# Design review of a minibinder against a CENP-V/GFA domain-containing protein

Target, a CENP-V/GFA domain-containing protein from Alphaproteobacteria: MTHSPIHPGVTEFTGHCLCGTIRFHGSYDDTHGLKACHCSQCRRWSGHVWAAILPRTLEISGEPKWYRASDFARRGFCGDCGSSLFWQRDGSPIIDVAAGAIDSPTGLRLQGHIFVADKGDYYDIADGLPQDARE

Starting minibinder, 69 residues: MYYEFIYRRDGVYARLLYDRRGGAVYPPYFYARDRRGRTYVYVIPDDELNLDEAEARALFERKLERLLQ

Backbone model:
Amino acid sequence: MTHSPIHPGVTEFTGHCLCGTIRFHGSYDDTHGLKACHCSQCRRWSGHVWAAILPRTLEISGEPKWYRASDFARRGFCGDCGSSLFWQRDGSPIIDVAAGAIDSPTGLRLQGHIFVADKGDYYDIADGLPQDARE
Amino acid sequence: MYYEFIYRRDGVYARLLYDRRGGAVYPPYFYARDRRGRTYVYVIPDDELNLDEAEARALFERKLERLLQ
Repeated sequence: MTHSPIHPGVTEFTGHCLCGTIRFHGSYDDTHGLKACHCSQCRRWSGHVWAAILPRTLEISGEPKWYRASDFARRGFCGDCGSSLFWQRDGSPIIDVAAGAIDSPTGLRLQGHIFVADKGDYYDIADGLPQDARE
Repeated sequence: MYYEFIYRRDGVYARLLYDRRGGAVYPPYFYARDRRGRTYVYVIPDDELNLDEAEARALFERKLERLLQ
């Protein structure tokens, strides 16, 4: 549609859980690039570090299950196949979306690391990207 | 400035919150759930953040109209 402004730097994406029950699509811009979270919750929940984008627009089809991960955030996953798909802080409009569930080619490049103070001991971070201890 | 528009009828919920007051934590946004349970989120881009109330209302109505088909 042409009556809304075109936003330079916006990239569209699609994705789904492993089994396809949960599907999504949306857009993101360069200011909300991909970051890997090294916290223990992400590692236990997804089986390793969990990298997510912060979309500007998002549509979710299917009905993810939501786990109350803390007093301030919930995690969305597929109840059929278990895929770790979403994270949302309470009160936020933004639903973080797992990069690993986004259809290739993603156009994504990892831009940094958060919660590195909680990093697992079984790997090194050697890519030279910014590392934040807690976010 | 602070504008808020809500629609809640027949299993559809939609909200546009345009909060540009000092201390606001999140960017202005549109959030909705349709009667099929689908979720819609649209975050208003920072580089276009001078909407007046009429423009914000028009945005809400356009998004809502698409949702209601």

The site takes in the target strand from Arg56 to Ser61, with Trp66 and Arg89 also on strands. Target loops add His7, Pro55, Gly62, Glu63 and the stretch from Gly91 to Ile95.

All structures and binding effects described here are computed predictions, and none is a measurement. Each candidate makes one binder substitution in the reference, the best design so far. The first reference is the starting design, which cannot be placed reliably on the target.

1. T39I, in the binder's fourth strand, is predicted to bind more tightly and becomes the reference. The binder now takes a defined position, with its Ile39 backbone hydrogen-bonded to that of target Ile60. Isoleucine keeps threonine's strand-favoring branch at the beta carbon, and its greater hydrophobicity may help the strands pair.

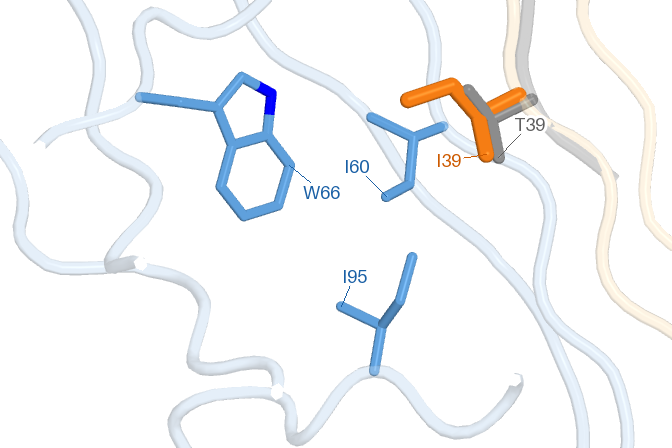
T39I near target Ile60, Trp66 and Ile95, with the old side chain gray, the new one orange and target residues blue. In every panel, a dashed line is a polar contact in that particular model; only those that persist from model to model count as bonds in the text.

2. With I39A, predicted affinity falls sharply. The reference pairs with target Ile60 here, but this candidate has no dependable binding mode. Alanine probably offers too little bulk and strand preference, and Ile39 stays.

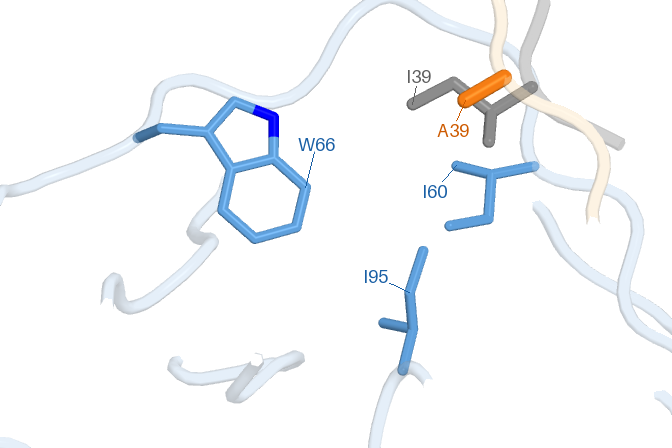
I39A laid onto the reference pose, with target Ile60, Trp66 and Ile95.

3. R38N increases predicted affinity and is carried forward. Both side chains at this fourth-strand position rest against target Ser61, so the contacts do not explain the gain.

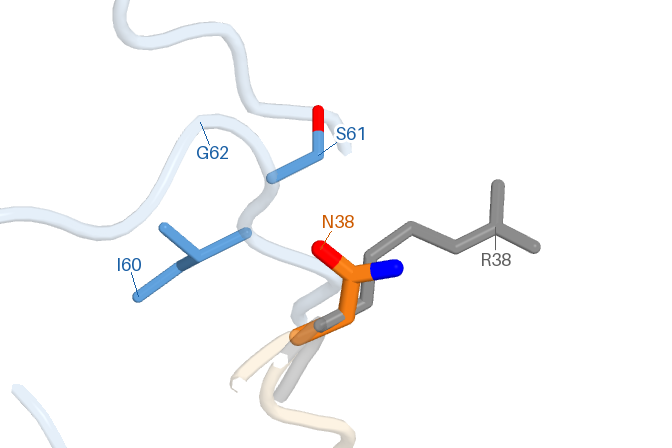
R38N beside target Ile60, Ser61 and Gly62.

4. The V41L candidate is predicted to bind more weakly, so valine remains. This fourth-strand residue keeps its backbone hydrogen bond with target Leu58, and leucine also reaches target Pro93 and Ile94. The added contact brings no net benefit, perhaps because a longer side chain without beta branching fits the paired strand less well.

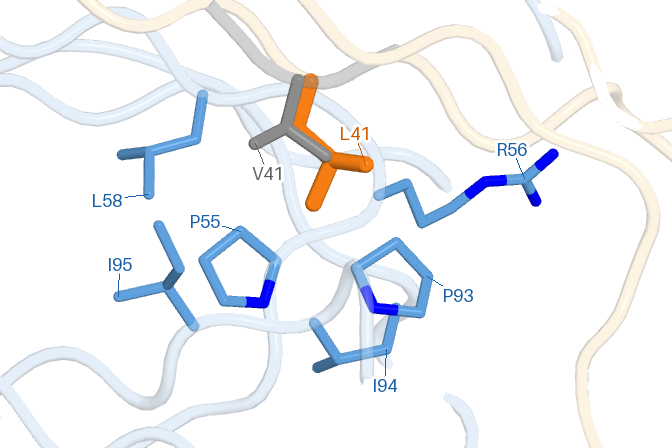
V41L among target Leu58, Pro93, Ile94 and Ile95.

5. I39T leaves predicted affinity about the same, and the reference keeps Ile39. Threonine holds the backbone bond to target Ile60 and lies against that residue, while binder Asn38 gains a hydrogen bond to the backbone of target Gly62. Threonine fares worse than isoleucine alongside the original Arg38, so Asn38 may be what makes it tolerable now.

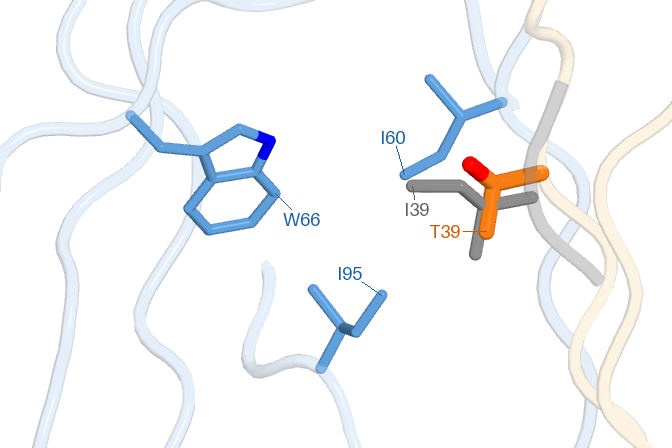
I39T with target Ile60, Trp66 and Ile95.

6. Predicted affinity rises with I44L, in the loop after the fourth strand, giving a new reference. Ile44 has no lasting contact with the target, whereas Leu44 makes a backbone hydrogen bond to target Arg56. Leucine's side chain cannot form such a bond, so it probably helps by letting the main chain settle differently.

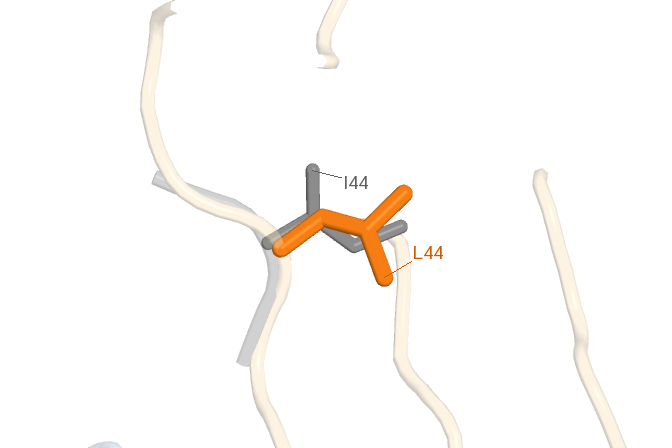
I44L, with no target residue near enough to be drawn.

7. Y29I, in the third strand, decreases predicted affinity and is set aside. Tyrosine lies against target Pro93, and isoleucine touches both Pro93 and Ile94. Binder Tyr26 shifts from target Pro93 to Ile94, binder Tyr31 picks up Pro93, and binder Tyr42 gains a hydrogen bond to target Glu59. Aromatic rings sit well on proline, and the new contacts may not repay the loss of two such pairings.

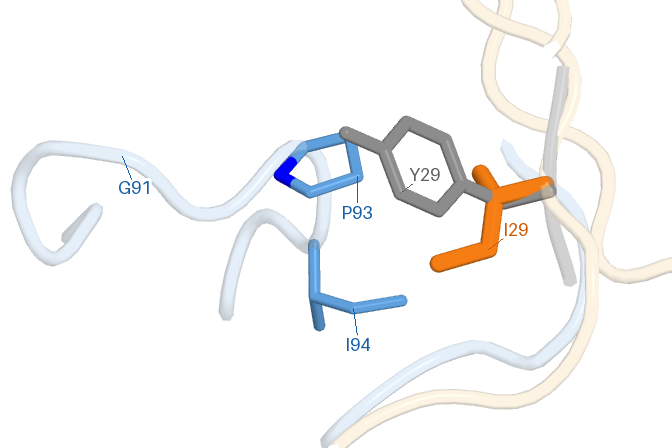
Y29I next to target Gly91, Pro93 and Ile94.

8. V41Y is predicted to bind far more weakly and is not kept. Valine in the current reference touches target Ile95 and pairs with the Leu58 backbone. Tyrosine preserves both, spreads across target Arg56 to Leu58, Pro93 and Ile94, and hydrogen-bonds to the backbones of Pro55 and Ile95. A plausible reading is that the ring crowds a space suited to valine.

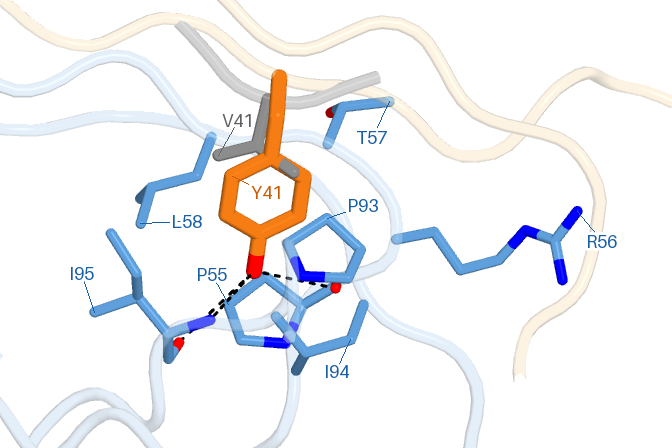
V41Y amid target Pro55 to Leu58 and Pro93 to Ile95.

9. Predicted affinity hardly moves with L44W, so Leu44 stays. Tryptophan finds no stable partner, and both the backbone bond to target Arg56 and binder Val43's packing against that residue disappear. Elsewhere, binder Glu48 forms a salt bridge with target Arg56 and binder Tyr42 a hydrogen bond with target Glu59, which may offset the losses.

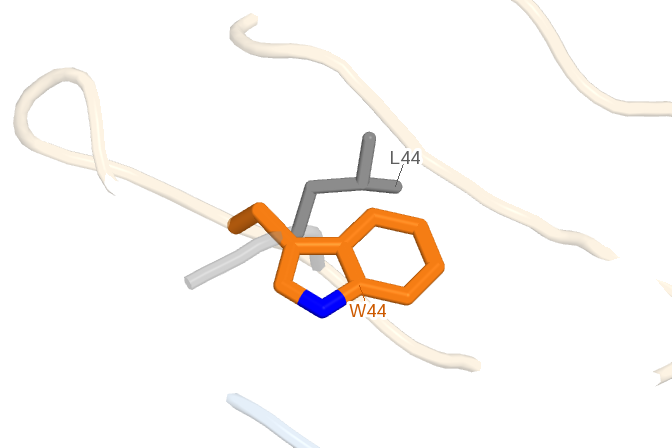
L44W, with no target residue within drawing distance.

10. Y40R brings a large decrease in predicted affinity and is dropped. On the fourth strand, Tyr40 leans against target Glu59; with arginine, the complex cannot be modelled with confidence. Although arginine could in principle pair with glutamate, the ring's broad surface appears to matter more than an opposite charge.

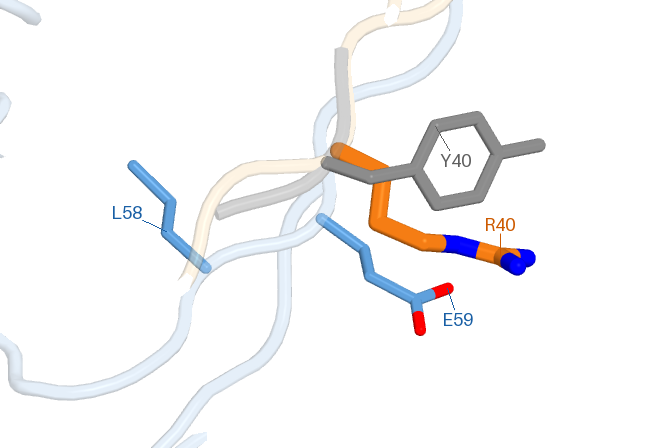
Y40R beside target Leu58 and Glu59.

11. With V43I, the binder is predicted to bind more tightly, and the substitution joins the reference. This last residue of the fourth strand keeps its backbone bond and packing with target Arg56 and now also reaches target Pro93. The extra carbon seems to bridge the target's strand and loop while preserving beta branching.

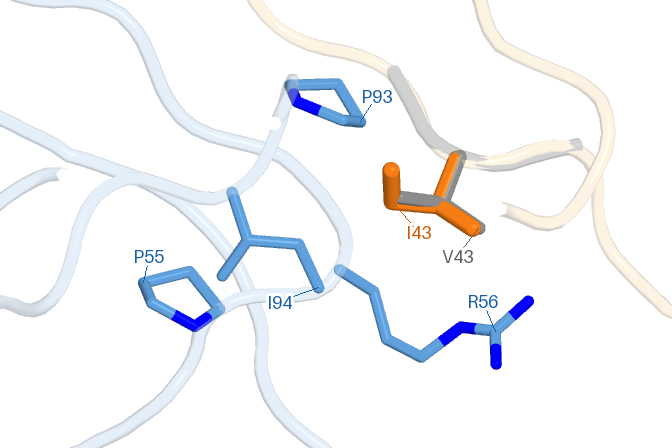
V43I with target Pro55, Arg56, Pro93 and Ile94.

12. Predicted affinity increases with Y31V, in the third strand, and this candidate becomes the reference. Tyrosine only grazes target Arg74, while valine settles against target Pro93. That compact nonpolar contact probably outweighs the loss of binder Tyr26's contact with target Gly91.

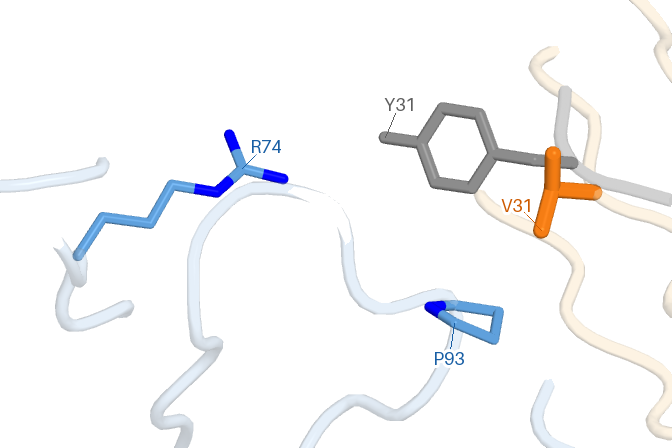
Y31V near target Arg74 and Pro93.

13. D47T makes no appreciable difference to predicted affinity and is not adopted. Asp47, in a binder loop, just brushes target His7, and threonine has no persistent contact, so little seems to be at stake.

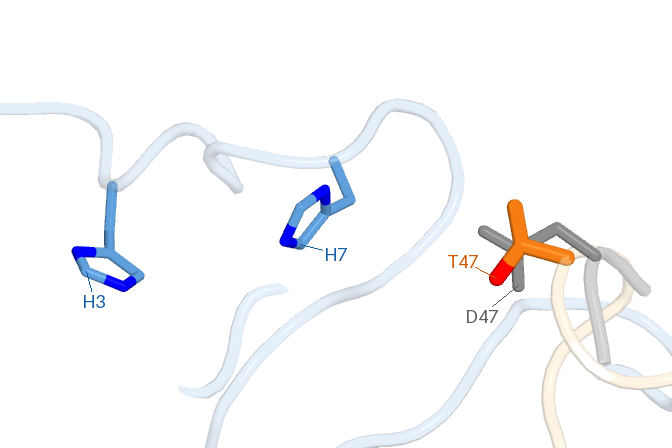
D47T with target His3 and His7.

14. The E48S candidate is predicted to bind about as tightly as the reference, which stands. Neither residue at this loop position engages the target consistently. Binder Val41 gains contact with target Pro93, and binder Tyr42 touches and hydrogen-bonds to target Glu59, without evident benefit.

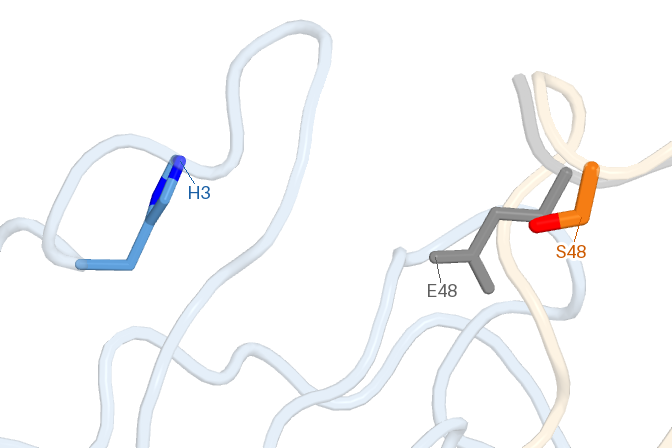
E48S with target His3.

15. On substituting V41D, predicted affinity falls steeply, and valine is retained. Val41 pairs with target Leu58 and nestles against target Ile95, whereas the aspartate candidate has no reliable placement. Burying a charge among these nonpolar residues is likely to be costly, and aspartate is also a poor strand former.

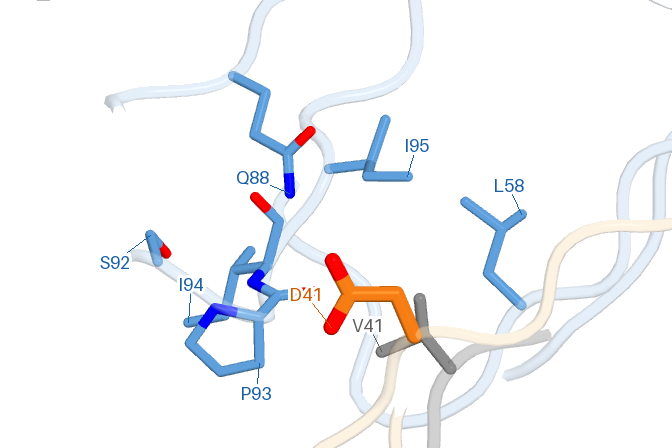
V41D laid onto the reference pose, near target Leu58, Gln88 and Ser92 to Ile95.

16. Predicted affinity is essentially unchanged by D47S, and Asp47 remains. Serine gives up the faint contact with target His7 and makes no steady one of its own. Like the threonine result, this suggests a peripheral position.

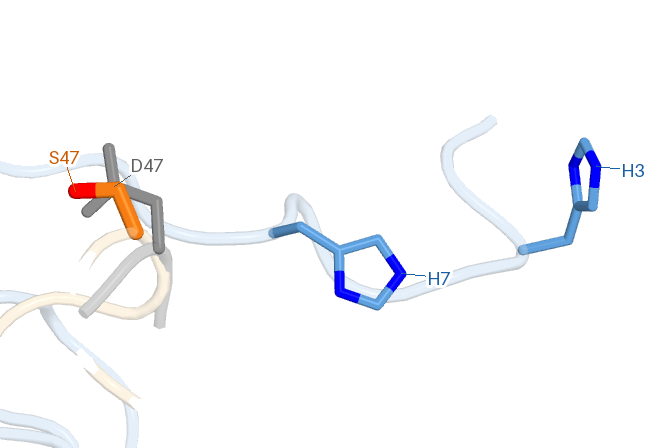
D47S near target His3 and His7.

17. I39N is predicted to bind much more weakly and is discarded. The backbone bond with target Ile60 survives, but the packing against it goes. Binder Val31 also loses target Pro93 and binder Val41 loses target Ile95, although binder Ile43 gains target Ile94. Since threonine is tolerated in an earlier reference, polarity alone is an unlikely cause; asparagine, like alanine, lacks beta branching.

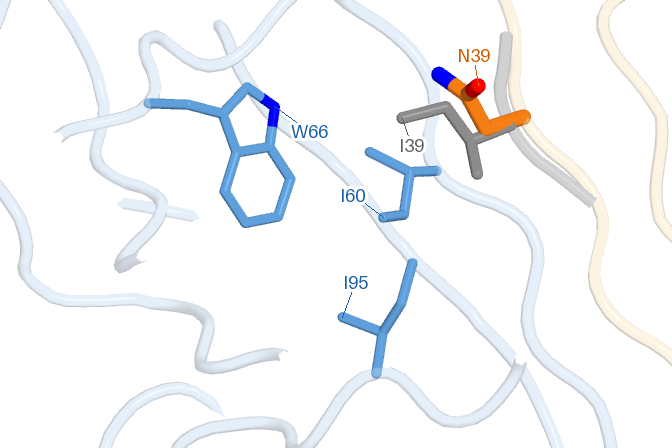
I39N beside target Ile60, Trp66 and Ile95.

18. With R33P, in the third strand, predicted affinity decreases greatly, so arginine stays. Arg33 forms a salt bridge with target Glu63, while the proline candidate cannot be positioned with any certainty. Proline removes both the charge and a backbone hydrogen-bond donor, so the lost bridge, a distorted strand or both could be responsible.

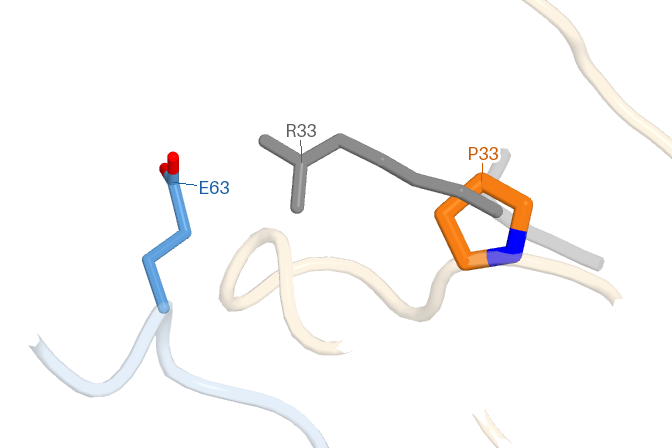
R33P laid onto the reference pose, with target Glu63.

The best design overall is candidate 12, carrying Y31V, R38N, T39I, V43I and I44L. It is predicted to bind far more tightly than the starting design, and its interface is modelled with confidence.

Final sequence: MYYEFIYRRDGVYARLLYDRRGGAVYPPYFVARDRRGNIYVYILPDDELNLDEAEARALFERKLERLLQ

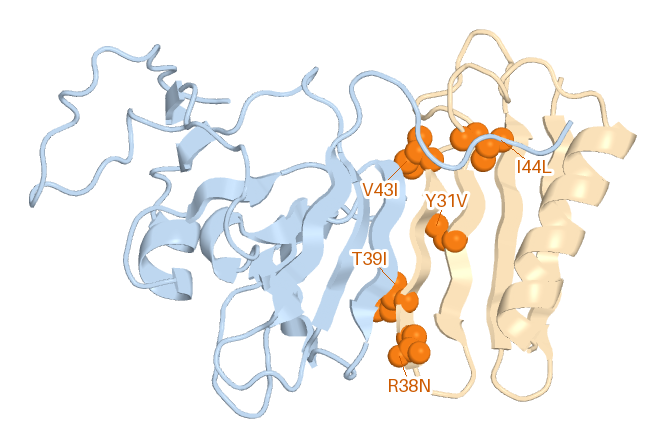
The whole final complex, with the target pale blue, the binder pale orange and side chains that differ from the start as orange spheres.

The predictions favor a binder strand running along the target's strand, with binder Ile39, Val41 and Ile43 pairing backbone to backbone with target Ile60, Leu58 and Arg56. Beta-branched side chains do best at all three: isoleucine at 39 (or threonine when Asn38 is present), valine at 41 and isoleucine at 43. Alongside them, binder Asn38, Tyr40 and Tyr42 cover target Ser61, Glu59 and Thr57, and Leu44 adds a backbone bond to target Arg56.

Beyond that strand, the predictions favor surrounding target Pro93 with the rings of binder Tyr26 and Tyr29 and the nonpolar Val31 and Ile43, while keeping binder Arg33 opposite target Glu63. Binder positions 47 and 48 tolerate the small polar replacements tried. The predictions argue against alanine or asparagine at 39, arginine at 40, extra bulk or negative charge at 41, isoleucine at 29 and proline at 33, even where the substitution adds contacts.